Scientist: The target is ScpB, a subunit of the SMC-Scp complex that helps organize bacterial chromosomes, here from Candidatus Moranbacteria bacterium. The binder is a 67-residue minibinder.

Target sequence: MDPKLSQIEAILFAAGEPVAKSKLATFLKLKEKELRSFLKELSDFYESQKSGLAIVQTKKQVQLVSAPKQGRLIADFLKKELHEPLSPSALEVLSIIAYRGPITHSGIEEIRGANSSFILRNLSIKGLIERKENPLDSRSYVYEVSLDFIKALGLGEVGELPDFEKLSQEEKSETERQEKKEL

Starting design: MRRRSRSRLRRIHRRVFREYGDIFRAAQREAAERGEDPDEALFREARAYFRAFGEAAREDEREERRR

Structure prediction before any mutation:
């Protein structure tokens, strides 16, 4: 493993929580582009080795976590996270992904006004959503509901959700009307 | 600024808990009491939520039209 990759891994492991990418880059004396490349390389390494570890990141933060593929194994071992009820915030994120997916983390934040990184990880571990590489921007990910979720709701596809056509569309004209009234 | 357009989904989500929260929580308790497979309970919870979401969405639309 490249020494720089090993250093990043050690820091992320020791932190045990999300780390700001800017802080990590400054400490390691890396440019943003260099850090992004190292994080991708580390993530690709974990995937190529079928590691129990993975990299999860937002635009600003990164964390070393257990691989999503091991979610059921870990849930069975711990019994706690899999069996906990979904919080209201988790259900909100799930509805956004179900109706507006595929959607980026920032798209979800725009709708919610709050950070959703750890909710997304929890929903992924529980098997309700999946993360996929964004086809329009390989630097980011999109989220969508899992096939198991769709099957469990008795649906053939996500478009069969209640009022899907209406609720999947963006809301445009209301914003312009409100801005004009407030001037 | 996009104050109102921010959240049709959020408005409907809040209605679920305001108007359908007791039914939703009762379903969670029943699953736990029956000793169901936790995986089945999780997906049953999601199913109940989206059923309530659909009802809340239709009621939200009716209120919009009554103006």
């Amino acid at each position: 493993m490249d020494p720089k990759l090993s250093q990043i891994e050690a820091i992320l492991f020791a932190a045990g929580e999300p780390v700001a990418k800017s802080k990590l880059a400054t400490f390691l004396k890396l440019k943003e582009k260099e850090l992004r490349s190292f994080l991708k390389e580390l993530s690709d390494f974990y995937e190529s080795q079928k590691s129990g570890l993975a990299i999860v990141q937002t635009k600003k933060q990164v964390q070393l976590v257990s691989a999503p593929k091991q979610g059921r194994l870990i849930a069975d071992f711990l019994k706690k996270e899999l069996h906990e009820p979904l919080s209201p915030s988790a259900l909100e994120v799930l509805s956004i992904i179900a109706y507006r997916g595929p959607i980026t983390h920032s798209g979800i934040e725009e709708i919610r006004g709050a950070n959703s990184s750890f909710i997304l990880r929890n929903l992924s571990i529980k098997g309700l959503i999946e993360r996929k590489e964004n086809p329009l921007d390989s630097r980011s990910y999109v989220y969508e509901v899992s096939l198991d979720f769709i099957k469990a709701l008795g649906l053939g596809e996500v478009g069969e959700l209640p009022d899907f056509e209406k609720l999947s569309q963006e809301e445009k004209s209301e914003t312009e009307r409100q801005e004009k009234k407030e001037l | 600024m996009r104050r109102r357009s921010r959240s049709r989904l959020r408005r409907i989500h809040r209605r679920v808990f305001r108007e359908y929260g007791d039914i939703f929580r009762a379903a969670q308790r029943e699953a736990a009491e029956r000793g169901e497979d936790p995986d089945e309970a999780l997906f049953r919870e999601a199913r109940a939520y989206f059923r309530a979401f659909g009802e809340a969405a239709r009621e939200d639309e009716r209120e919009e039209r009554r103006r």

How does the starting design sit?

Colleague: It lays two helices on the target. On helix 1, the binder's L9 meets the target's I96, Y99, R100 and L167, while R10 forms a salt bridge with the target's E92. On helix 2, the binder's Y49, F50 and F53 cover a largely nonpolar surface that includes the target's L91, L94, S95, A98, Y99 and F149. Everything we say about structure or binding here is computed, and none of it has been measured. This design is the current lead until a candidate beats it.

Scientist: The first candidate carries Y49→A. In the current lead, Y49 on helix 2 rests against the target's L91 and S95. What does alanine do?

Colleague: The candidate is much less likely to bind, by the model, so the starting design stays the current lead. No trustworthy placement emerges, which leaves no new contacts to read. Probably alanine is too small to replace the ring's contact area.

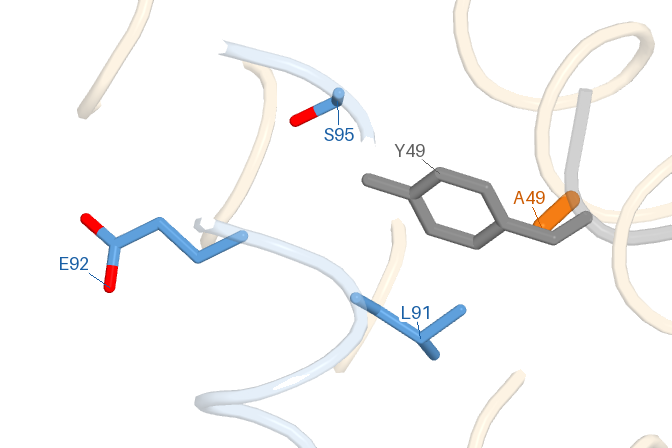
Close-up of Y49→A, with the old side chain in gray, the new one in orange and the target's L91, E92 and S95 in blue. These views use one predicted model apiece and draw its polar contacts as dashes; the text counts only contacts that most of the models share.

Scientist: Next is R58→K, also on helix 2. The arginine only grazes the target's D163. Does the swap matter?

Colleague: Hardly: by the model, this candidate is about as likely to bind as the current lead, which stays. K58 has no lasting contact with the target. The positive charge is kept, and there was little contact to lose.

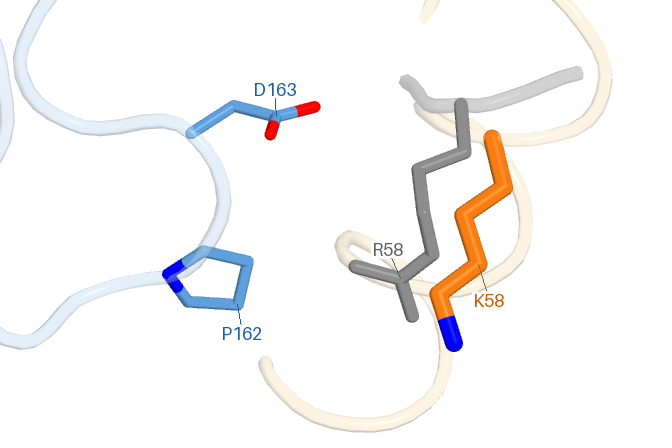
Close-up of R58→K with the target's P162 and D163.

Scientist: Now L42→R. The binder's L42 sits against the target's L86, K126 and L128. Can a charged residue work there?

Colleague: It can, without an advantage. The candidate is about as likely to bind, by the model, and the current lead is unchanged. R42 hydrogen-bonds to the backbone of the target's K126 and forms a salt bridge with D148, though R8 loses its backbone hydrogen bond to E171. New polar contacts may roughly offset the lost nonpolar ones.

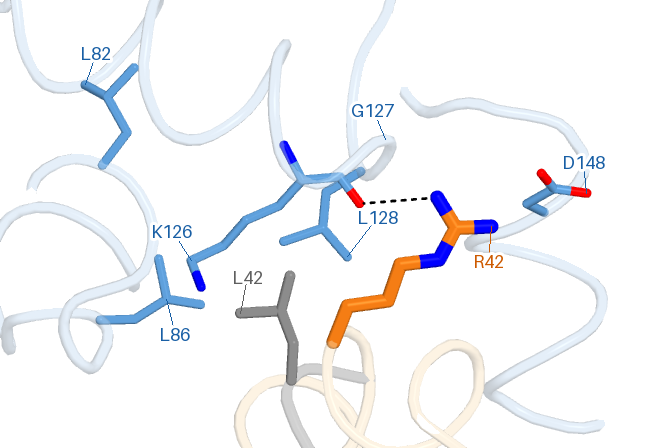
Close-up of L42→R with the target's L82, L86, K126, G127, L128 and D148.

Scientist: What about R2→S, in the loop before helix 1? R2 has no lasting contact with the target.

Colleague: By the model, binding is about as likely as before, and the current lead stays. S2 makes no lasting contact either. R8 again loses its backbone hydrogen bond to E171, with no clear cost. A position that touches nothing probably has little to contribute directly.

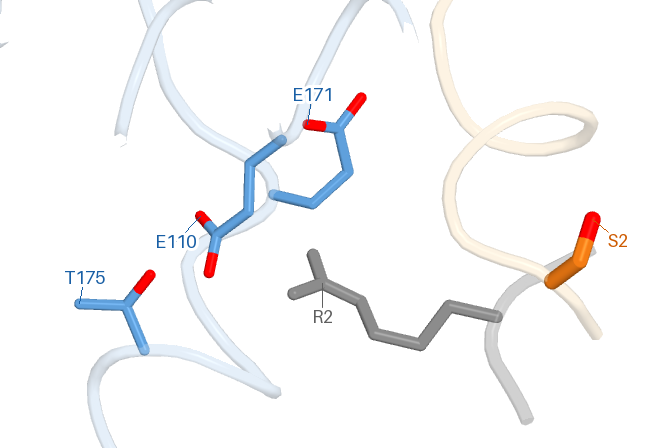
Close-up of R2→S with the target's E110, E171 and T175.

Scientist: The next candidate has two mutations, Q28→Y on helix 1 and R47→K on helix 2. Q28 brushes the target's P85 and L86. R47 hydrogen-bonds to the backbone of A152 and lies against L153.

Colleague: This one is more likely to bind, by the model, and becomes the current lead. Y28 reaches the backbone of the target's H83 and E84 with hydrogen bonds and rests on E84 and P85. K47 keeps L153 but gives up the bond to A152. Tyrosine's larger, partly polar side chain may help, but the pair was tried together, so neither mutation can take the credit.

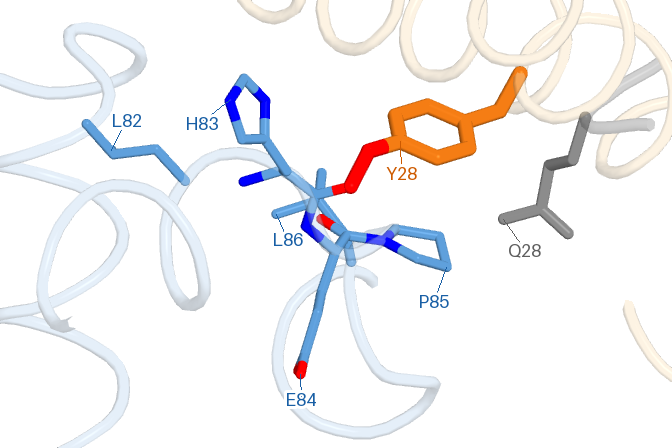
Close-up of Q28→Y with the target's L82, H83, E84, P85 and L86.

Scientist: Then F50→H. In the current lead, F50 touches seven target residues: L94, S95, A98, Y99, F149, L153 and L161.

Colleague: With histidine, the candidate is much less likely to bind, by the model, and the current lead holds. The prediction offers no reliable pose, so the new contacts can't be listed. Histidine is smaller and more polar than phenylalanine, which likely suits these mostly nonpolar neighbors poorly.

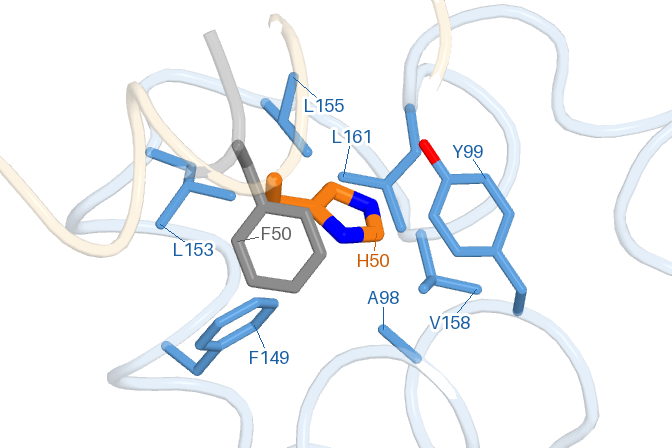
Close-up of F50→H, laid onto the earlier design's pose, with the target's A98, Y99, F149, L153, L155, V158 and L161.

Scientist: Another pair: R10→K and F53→L. R10 has its salt bridge with E92, lies along I111 and R112, and hydrogen-bonds to the backbone of R112. F53 rests on S95, Y99 and L167.

Colleague: Together they make binding less likely, by the model, so the current lead stays. K10 keeps only the hydrogen bond to R112's backbone, and L53 merely skims its old neighbors. Elsewhere, R11 gains a salt bridge with E171, while F50 loses L153. Reduced contact at both sites may explain the drop, but the two effects can't be separated.

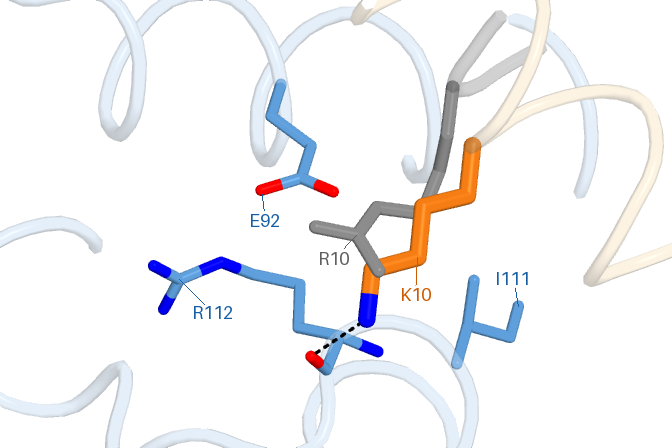
Close-up of R10→K with the target's E92, I111 and R112.

Scientist: Next come K47→A and F53→Y. K47 touches the target's L153, and F53 has the same three neighbors, S95, Y99 and L167.

Colleague: The model sees no real difference: the candidate is about as likely to bind, and the current lead remains. A47 still meets L153, and Y53 still covers all three of its residues. Tyrosine keeps the aromatic ring, which probably preserves that contact.

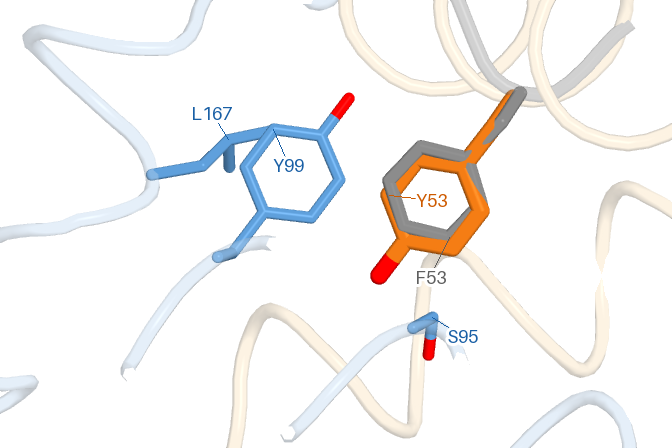
Close-up of F53→Y with the target's S95, Y99 and L167.

Scientist: Now F17→E, on helix 1. F17 leans on the target's P88 and L91. What happens when that ring becomes an acid?

Colleague: Binding becomes more likely, by the model, and this candidate is the new current lead. Yet E17 touches only P88, and Y49 loses its contact with S95. The listed contacts shrink, so they don't explain the gain.

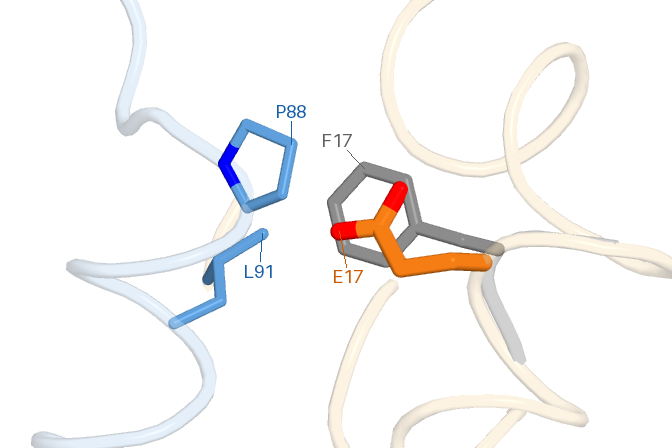
Close-up of F17→E with the target's P88 and L91.

Scientist: The next candidate combines R2→K and R8→K. R2 now grazes the target's E174. R8 lies on L167 and has a backbone hydrogen bond to E171.

Colleague: It is about as likely to bind as the current lead, by the model, so nothing carries forward. K2 has no lasting contact, while K8 keeps both of R8's interactions. Both positions stay positively charged, which may be why so little changes.

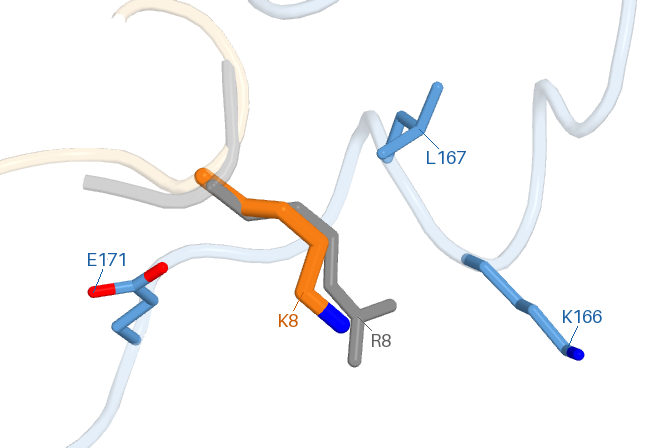
Close-up of R8→K with the target's K166, L167 and E171.

Scientist: E45→M is next, on helix 2. E45 sits against the target's P85 and hydrogen-bonds to the backbone of L86.

Colleague: Methionine makes the candidate more likely to bind, by the model, and it takes over as the current lead. M45 rests on both P85 and L86. The binder's R25 now touches P85 and P88 and hydrogen-bonds to L86's backbone, although I12 loses L167 and F24 loses L91. A nonpolar side chain plausibly suits P85 and L86 better than an acid.

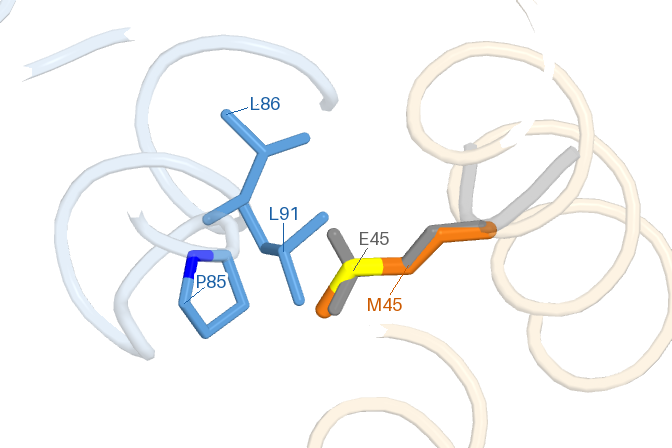
Close-up of E45→M with the target's P85, L86 and L91.

Scientist: What about A32→V, on helix 1? A32 has no lasting contact with the target.

Colleague: Even so, the candidate is more likely to bind, by the model, and becomes the current lead. V32 doesn't touch the target either, so the contacts give no reason. Any benefit would have to be indirect.

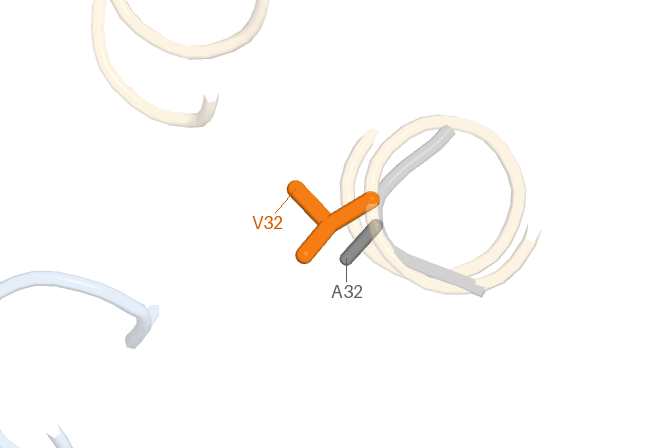
Close-up of A32→V, with no target residue close enough to be drawn.

Scientist: Now R8→E together with E17→F. R8 currently lies on L167 and E171 and forms a salt bridge with E171. E17 touches P88.

Colleague: The pair is less likely to bind, by the model, and the current lead stands. E8 pairs with K166 and still reaches L167, but it puts a negative charge near E171. F17 regains P88 and L91. Repulsion between the two acids may contribute, though the test doesn't separate the mutations.

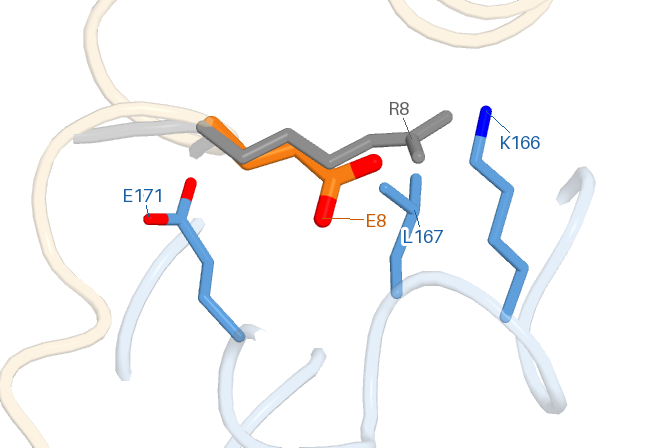
Close-up of R8→E with the target's K166, L167 and E171.

Scientist: Next, F50→M and A57→M, both on helix 2. F50 has its seven neighbors, and A57 only grazes D163 and L167.

Colleague: By the model, binding is less likely, and the current lead stays. M50 keeps S95, A98, Y99 and F149 but loses L94, L153 and L161. M57 finds no lasting contact. The A46 side chain gains L128 and F149, while R8 and L9 both lose L167. Losing the ring at position 50 may matter, but A57→M could share the blame.

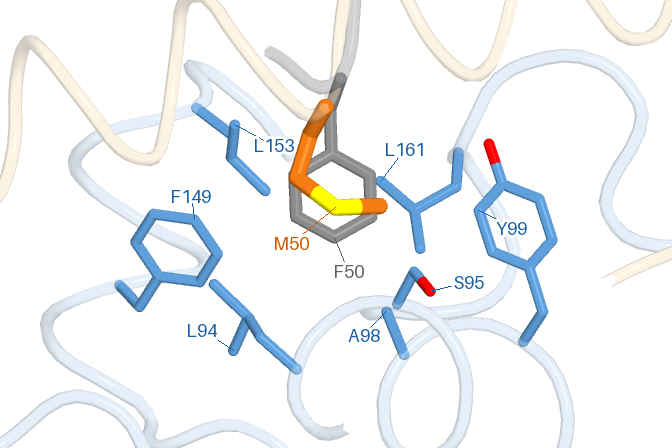
Close-up of F50→M with the target's L94, S95, A98, Y99, F149, L153 and L161.

Scientist: Then A57→K alone. The alanine still only grazes D163 and L167. Could a longer, charged side chain gain something?

Colleague: It gains contacts, yet the candidate is less likely to bind, by the model, and isn't carried forward. K57 reaches D163, K166 and L167 and forms a salt bridge with D163. However, it also lies near the positive K166, while L9 loses L167 and F50 loses L161. That repulsion may outweigh the new salt bridge.

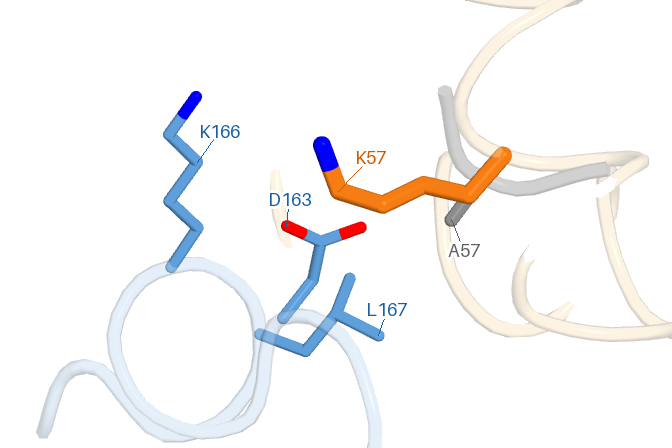
Close-up of A57→K with the target's D163, K166 and L167.

Scientist: F53→M comes next, by itself. F53 touches S95, Y99 and L167.

Colleague: This candidate is about as likely to bind, by the model, and the current lead is unchanged. M53 keeps only L167. Around it, L9 gains S95 and Y49 hydrogen-bonds to L91's backbone, while H13 loses P88. Those shifts may compensate for the smaller contact.

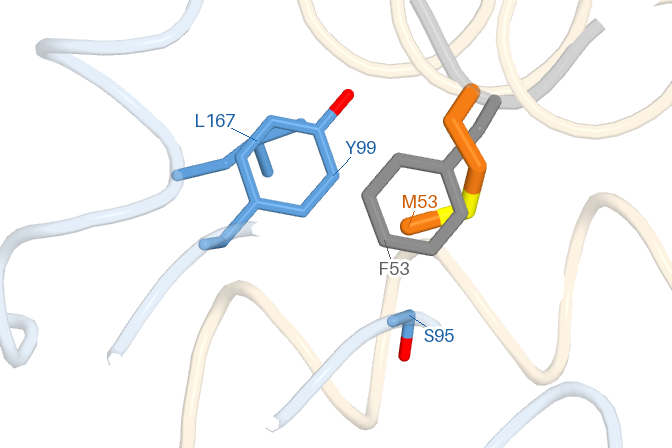
Close-up of F53→M with the target's S95, Y99 and L167.

Scientist: And E64→Q, near the end of helix 2? E64 forms a salt bridge with the target's R177.

Colleague: Losing that charge changes little: binding is about as likely, by the model, and the current lead stays. Q64 has no lasting contact. The salt bridge apparently adds little to the prediction.

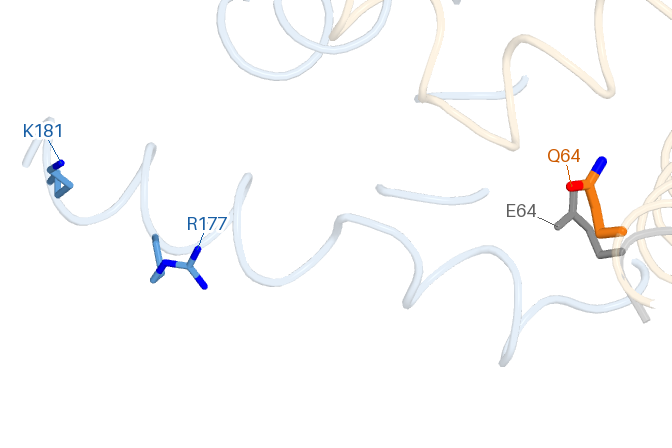
Close-up of E64→Q with the target's R177 and K181.

Scientist: What about R8→K on its own? R8 has its salt bridge with E171 and lies on L167.

Colleague: Again the candidate is about as likely to bind, by the model, so the current lead keeps R8. K8 rests on L167 and E170 without the salt bridge to E171. It remains positive beside acidic residues, which may be enough.

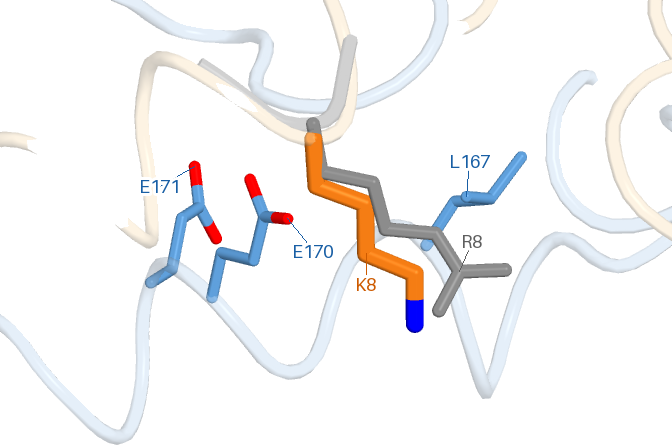
Close-up of R8→K with the target's L167, E170 and E171.

Scientist: Which design is the best overall, then?

Colleague: The one carrying Q28→Y, R47→K, F17→E, E45→M and A32→V. It is much more likely to bind than the starting design, by the model, and its predicted interface is confident.

Final design: MRRRSRSRLRRIHRRVEREYGDIFRAAYREAVERGEDPDEALFRMAKAYFRAFGEAAREDEREERRR

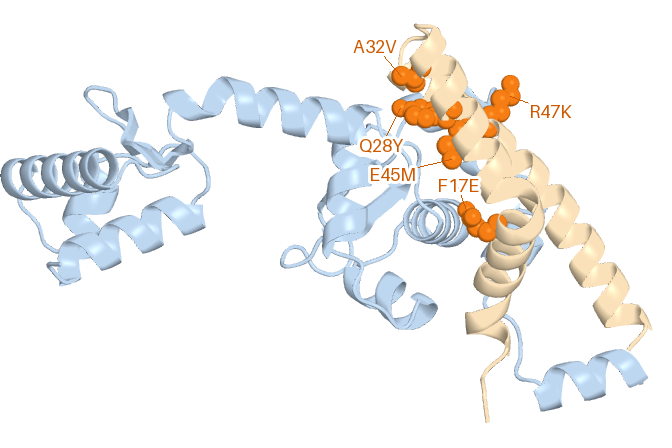
The whole final complex, with the target in pale blue, the binder in pale orange and the side chains that differ from the start as orange spheres.

Scientist: So what does this target want from a binder?

Colleague: The predictions favor large aromatic side chains at the center of helix 2. F50 fills the nonpolar surface around Y99, F149 and L161, and Y49 covers L91 and S95, so avoid histidine at 50 and alanine at 49. Position 53 is more forgiving: tyrosine and methionine both hold up, while leucine was tried only alongside R10→K.

Near P85 and L86, methionine at 45 is favored over glutamate. Tyrosine at 28 looks promising, but it arrived with R47→K. Position 42 accepts leucine or arginine.

On helix 1, keep position 8 positive, as arginine or lysine, near E171. Glutamate there looks risky, though it was tested only with E17→F. R10 is worth keeping for E92, with similar doubt. Glutamate at 17 is favored over phenylalanine, and valine at 32 over alanine, but the contacts explain neither.

Finally, keep position 57 small: lysine there sits too near K166, and methionine did poorly alongside F50→M. More contacts, or one more salt bridge, don't guarantee a better prediction.